Interviewer: The target is ubiquitin-conjugating enzyme E2 W: MSDAATRRLMKELAQLKSEAPEGLLVDNTSTSNDLKQWKIGVVGAEGTLYAGEVFMLQFTFGPQYPFNSPEVMFVGETIPAHPHIYSNGHICLSILSDDWTPALSVQSVCLSILSMLSSSKEKKHPIDDAIYVRTCSKNPSKTRWWFHDDSV

The starting minibinder is: QRIIRLKPTNRIAAKRFLRWKIRQLEKRVAKGKASKEERRDLRSAKRMLRALEKGEKKFSQKDLEKNNLRGLIKSNQ

Backbone model:
Amino acid sequence: MSDAATRRLMKELAQLKSEAPEGLLVDNTSTSNDLKQWKIGVVGAEGTLYAGEVFMLQFTFGPQYPFNSPEVMFVGETIPAHPHIYSNGHICLSILSDDWTPALSVQSVCLSILSMLSSSKEKKHPIDDAIYVRTCSKNPSKTRWWFHDDSV
Amino acid sequence: QRIIRLKPTNRIAAKRFLRWKIRQLEKRVAKGKASKEERRDLRSAKRMLRALEKGEKKFSQKDLEKNNLRGLIKSNQ
Repeated sequence: MSDAATRRLMKELAQLKSEAPEGLLVDNTSTSNDLKQWKIGVVGAEGTLYAGEVFMLQFTFGPQYPFNSPEVMFVGETIPAHPHIYSNGHICLSILSDDWTPALSVQSVCLSILSMLSSSKEKKHPIDDAIYVRTCSKNPSKTRWWFHDDSV
Repeated sequence: QRIIRLKPTNRIAAKRFLRWKIRQLEKRVAKGKASKEERRDLRSAKRMLRALEKGEKKFSQKDLEKNNLRGLIKSNQ
């Protein structure tokens, strides 16, 4: 990872810890591999279908961050059932691909995902989940393009 | 010292996060890779998890922050 990417990520981590945005849980075990991988707890907001649930969101940063988007997915024992979240933890959200800009941050992505969870009226994975999960393991880059096509 | 009474949903969330955190720290301890600070964090997380499992609802703000649960404090007010 470049020195510039490292400095940006250190700044983002410090800000995230100091601001402690509601619903985000960050600790010393949240980063690993020279800041290349972060895990952040995302807490379902009161009054939503996910109230009190905690999901683990994993960020993986490449050497071109923040000019390239991080890879972001849910991991661990609980994956939220949501129309834009696949059962393997992959997330259909445009800011993670085509709408990424360097002005976005880990914090803004986390808050966008919280907003997406909070707006859901149902706990279901996407209609194409079984096919997606099977085909995405063969063609990861093709998979990212698919979730941005608005069939949902 | 400020004492925070956790709402039921926040007690559930705290337990879930602490179990995850303990699992990660225990893996590092088992591999011989845990720092002195991480060993202290593990003990602190276990203490708070035990208290929550016994039904405790009130925690100092400092203890919540030490266990990285600051993100639950605002929604609790």

Designer: Every structure and outcome here reflects a computed view of the interface, not a laboratory measurement.

Interviewer: The first variant makes two changes to the binder, A13L and K74H. Ala13 rests against target Gly52, and Lys74 grazes target Glu19. What happens?

Designer: Computed binding goes down sharply, with no reliable placement for the binder. Leucine may be too bulky so near the target's backbone, but the two changes cannot be judged separately.

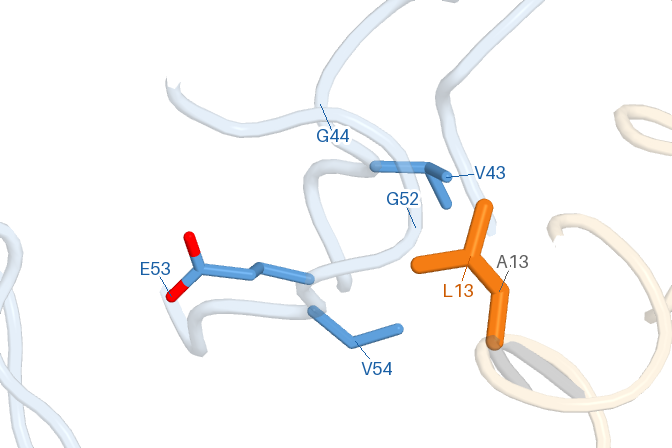
A13L overlaid on the earlier pose near target Val43, Gly52 and Val54, with the old side chain gray, the new one orange and target residues blue. Dashes in these pictures mark polar contacts in a single prediction; some don't hold up in repeat predictions, and the text doesn't count them.

Interviewer: What about E37D with L72G? Glu37 hydrogen-bonds to target Asn28, while Leu72 lies against target Leu25 and Val43.

Designer: A large predicted loss, with no convincing bound arrangement. Glycine removes a hydrophobic side chain and aspartate shortens a polar one; either could be responsible.

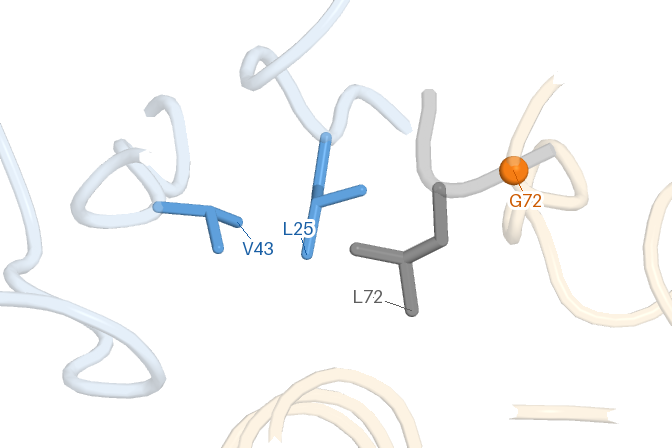
L72G overlaid on the earlier pose, beside target Leu25 and Val43.

Interviewer: And L69K? This loop leucine only brushes target Leu25.

Designer: It is expected to hurt badly, and the binder's position becomes uncertain. That light contact hardly explains it, though a charge may be unwelcome beside a hydrophobic patch.

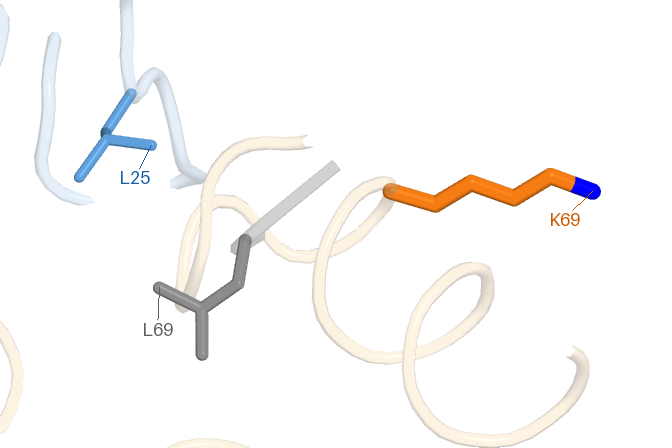
L69K overlaid on the earlier pose, beside target Leu25.

Interviewer: Further along the binder's loop, Ser75 sits against target Glu22. What does S75G do?

Designer: The prediction is essentially unchanged, so the starting design remains the running best. Glycine just skims Glu22, suggesting that the serine side chain adds little.

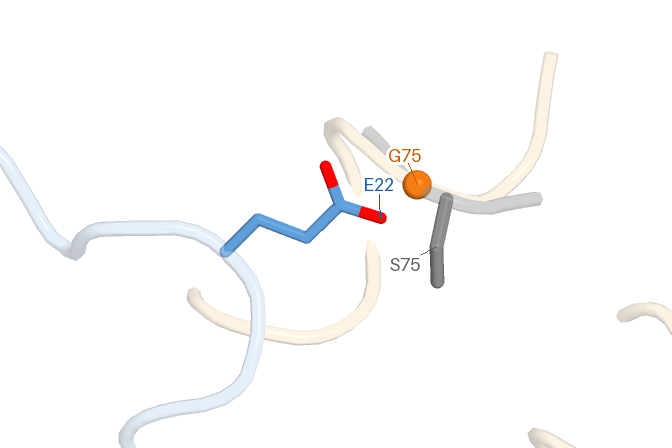
S75G beside target Glu22.

Interviewer: R70F replaces a loop arginine that hydrogen-bonds to the backbone of target Ser18 and leans on target Ala20. How does it fare?

Designer: The modelled interface deteriorates. Phenylalanine makes only glancing contact with target Lys17. Its ring cannot donate that hydrogen bond, which probably contributes.

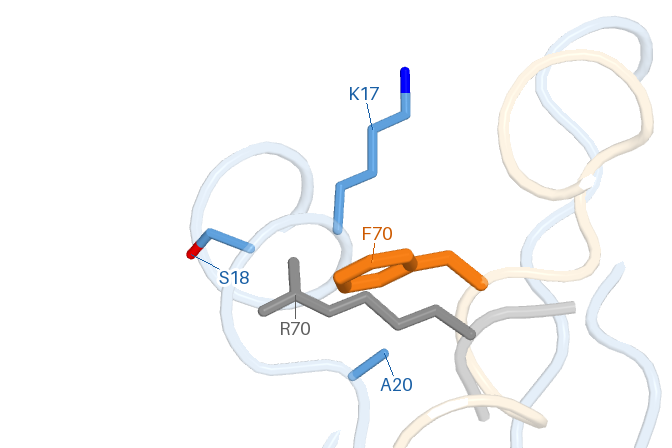
R70F with target Lys17, Ser18 and Ala20.

Interviewer: In the binder's first helix, Lys21 lies against target Asp27 and forms a salt bridge with it. What about K21R?

Designer: It comes out ahead in the prediction and becomes the running best. Arginine keeps the salt bridge, and its broad guanidinium group may meet the carboxylate at a better angle.

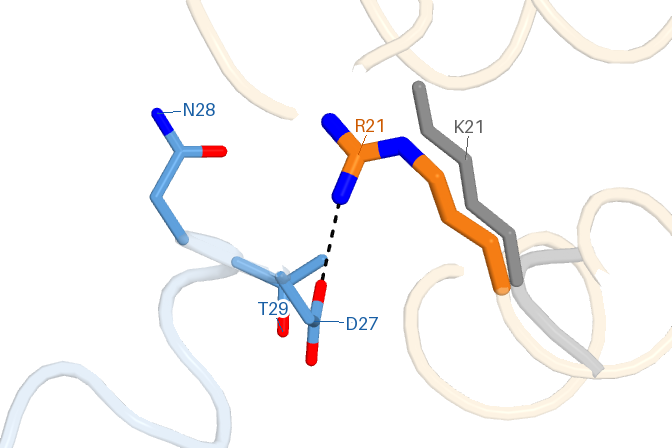
K21R with target Asp27, Asn28 and Thr29.

Interviewer: E38Q is in the second helix, where the glutamate lightly touches target Thr29 and Asn33. Does it matter?

Designer: Computed binding holds level, and the change is not kept. Glutamine grazes the same residues plus target Ser32, so the charge seems unimportant here.

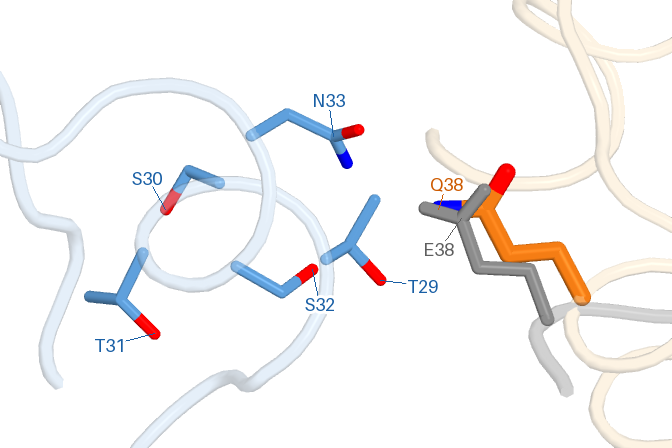
E38Q near target Thr29, Ser32 and Asn33.

Interviewer: The binder's loop residue Asn68 nestles against target Val26, hydrogen-bonding to its backbone and to target Asn28. What follows from N68V?

Designer: A steep predicted loss, leaving no trustworthy pose. Valine's side chain can make neither hydrogen bond, and its branching may also distort the loop.

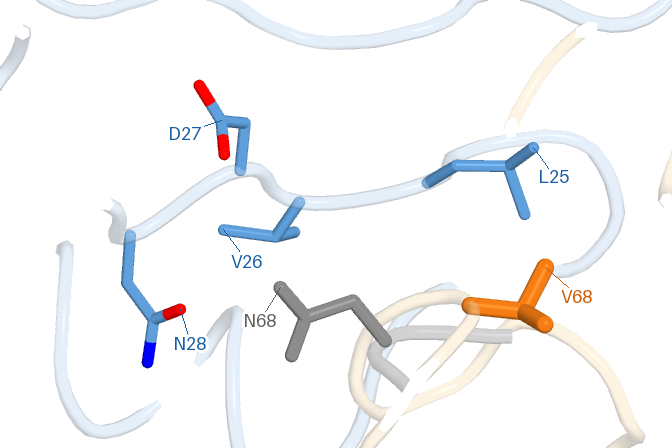
N68V overlaid on the earlier pose, near target Val26, Asp27 and Asn28.

Interviewer: What if R21H replaces the arginine salt-bridged to target Asp27?

Designer: Computed binding goes down. Histidine makes a hydrogen bond to Asp27 instead. Being shorter and mostly neutral, it is probably a weaker partner for the carboxylate.

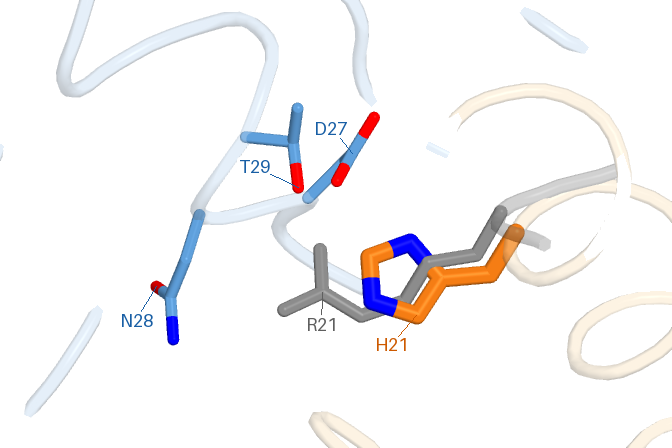
R21H with target Asp27, Asn28 and Thr29.

Interviewer: And F17K? This first-helix phenylalanine presses against target Leu25 and Met56.

Designer: It falls far behind in the prediction, with no dependable docking. Those nonpolar side chains likely suit an aromatic ring much better than a charge that must shed water.

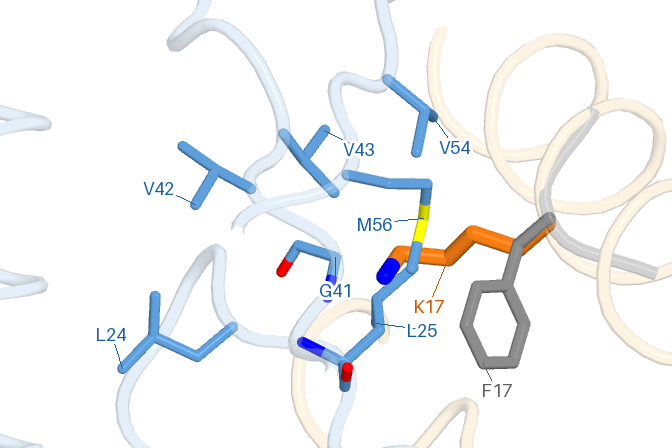
F17K overlaid on the earlier pose, near target Leu25, Val43 and Met56.

Interviewer: Now A13L comes with Q24D. In the running best, Ala13 skims target Val43, Gly52 and Val54, while Gln24 has no consistent target contact. The result?

Designer: The modelled interface deteriorates severely, and no clear pose emerges. Both variants containing Leu13 fare this way, which suggests crowding, although neither isolates it.

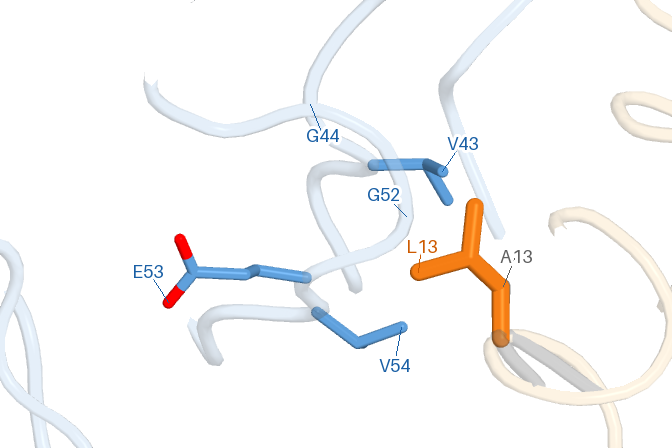
A13L overlaid on the earlier pose, near target Val43, Gly52 and Val54.

Interviewer: How about W20Y with R21L? Trp20 contacts target Asp27, Lys39 and Met56, and Arg21 holds the salt bridge to Asp27.

Designer: The pair brings a predicted gain, and both enter the running best. Tyr20 rests on Asp27 and Met56 and hydrogen-bonds to Asp27, while Leu21 brushes Asp27 and target Thr29. The tyrosine hydroxyl may take over as the aspartate's polar partner, but neither change can be credited alone.

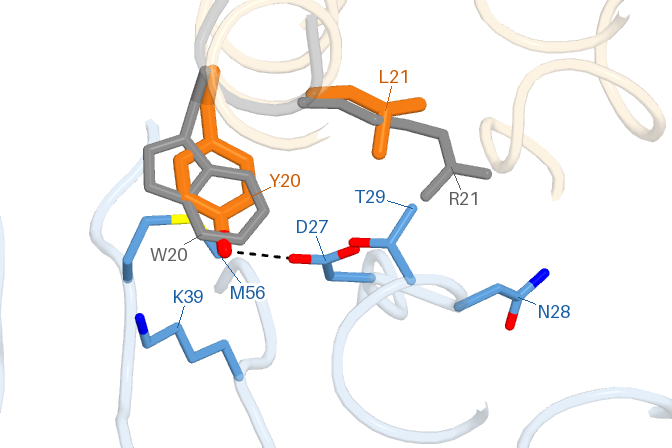
W20Y and R21L with target Asp27, Thr29, Lys39 and Met56.

Interviewer: Early in the binder's first helix, Thr9 touches target Glu46 and hydrogen-bonds to it. What does T9V do?

Designer: It is expected to hurt. Valine contacts target Glu46 and Ala51 but lacks the hydrogen bond. Binder Tyr20 also loses its hold on target Asp27, which binder Phe17 and Asn68 now touch, and Phe17 leaves target Met56. The threonine hydroxyl may help position the helix.

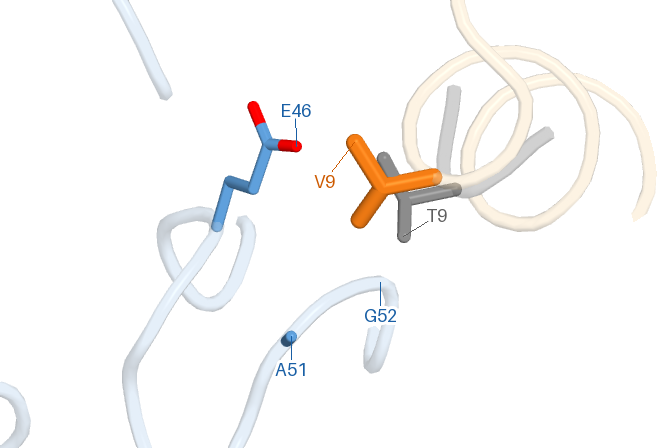
T9V with target Glu46, Ala51 and Gly52.

Interviewer: And K66N, at a third-helix lysine with no lasting target contact?

Designer: The prediction hardly moves, so Lys66 stays. Asparagine also has no steady partner. Binder Arg28 and Glu38 lose contacts with target Asn33, apparently at little cost.

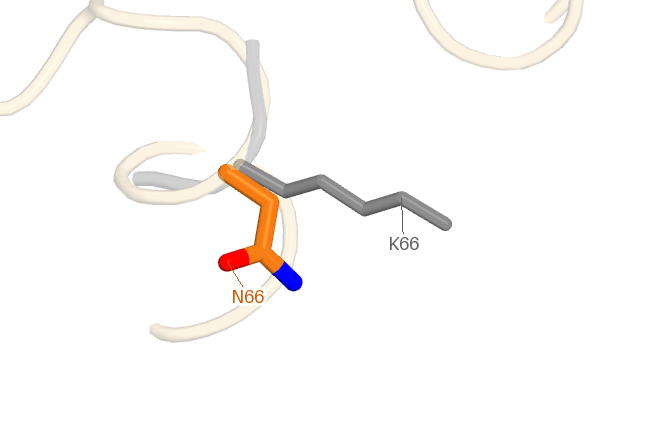
K66N, with no target residue near enough to draw.

Interviewer: What about L21Q with R28Y? Leu21 grazes target Asp27 and Thr29, while Arg28 lies against target Asn33 and hydrogen-bonds to it.

Designer: That variant comes out behind in the prediction. Tyr28 keeps both interactions, Gln21 skims target Val26 and Asp27, and binder Glu38 loses its hydrogen bond to Asn33. That bond also disappears with K66N, so the contacts offer no clear explanation.

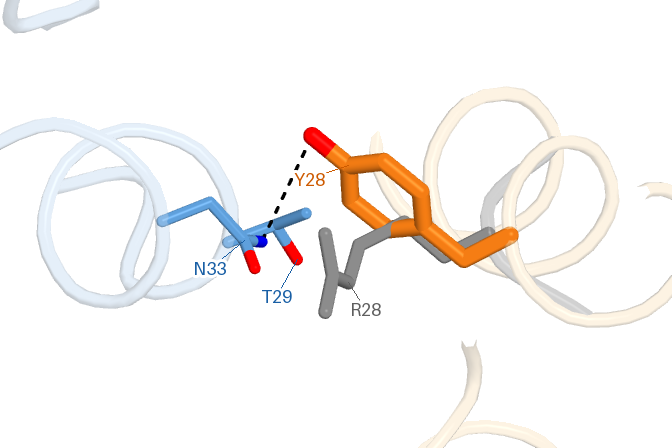
R28Y with target Thr29 and Asn33.

Interviewer: A45K changes a second-helix alanine that has no regular contact with the target. What happens?

Designer: The modelled interface improves, and Lys45 joins the running best. It only brushes target Asn28. Elsewhere, binder Phe17 gains contact with target Val26 and Asp27, and binder Gln24 with target Thr29, while binder Glu38 loses its bond to target Asn33 and binder Arg70 leaves target Ala20. The benefit may come from a subtle reseating of the binder.

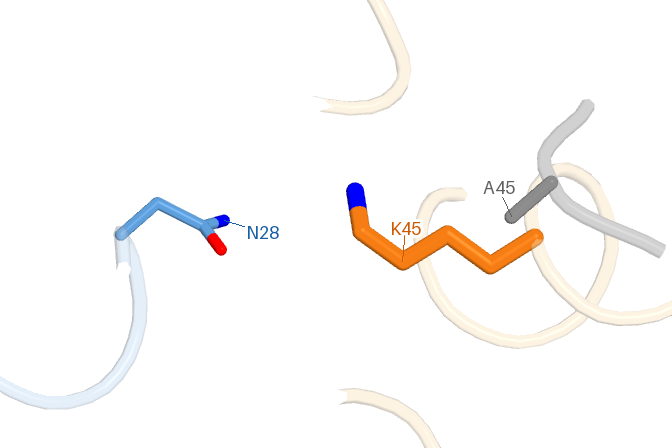
A45K beside target Asn28.

Interviewer: And G71K? This loop glycine shares a backbone-to-backbone hydrogen bond with target Gly23.

Designer: Computed binding drops heavily, and the binder cannot be placed with confidence. Lysine has the same backbone groups, so the likely problem is too little room for a side chain, or a loop shape that needs glycine.

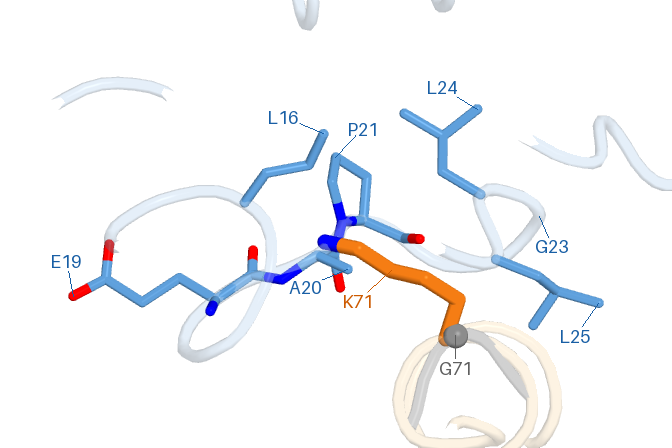
G71K overlaid on the earlier pose, near target Ala20, Pro21 and Gly23.

Interviewer: Which design is best overall?

Designer: The one carrying W20Y, K21L (by way of arginine) and A45K. It is far ahead of the start in the prediction, with a confidently modelled interface.

Its sequence is: QRIIRLKPTNRIAAKRFLRYLIRQLEKRVAKGKASKEERRDLRSKKRMLRALEKGEKKFSQKDLEKNNLRGLIKSNQ

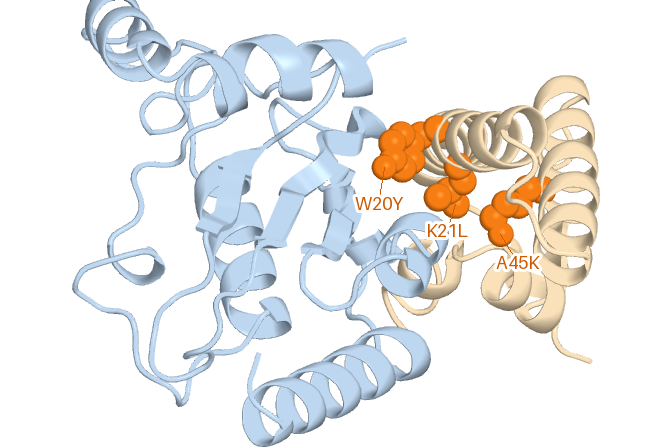
The final complex, with the target pale blue, the binder pale orange and side chains that differ from the start as orange spheres.

Interviewer: So what does this target want from a binder?

Designer: The predictions favor nonpolar cover for target Leu25 and Met56, supplied by binder Phe17 and probably supported by Leu69 and Leu72. Around that patch they favor hydrogen-bonding side chains: binder Thr9 near target Glu46, Asn68 near target Val26 and Asn28, and Arg70 at the backbone of target Ser18. Of those three, only Arg70 retains its hydrogen bond in the final model.

Target Asp27 seems to want a polar partner, though not necessarily a salt bridge, since binder Tyr20 paired with Leu21 is preferred. Lysine is favored over alanine at binder position 45, perhaps indirectly.

Within the binder, the predictions favor keeping Gly71 and probably a small residue at 13, while avoiding lysine at 17, 69 or 71 and nonpolar replacements at 9, 68 or 70. Positions 38, 66 and 75 tolerate the changes tried.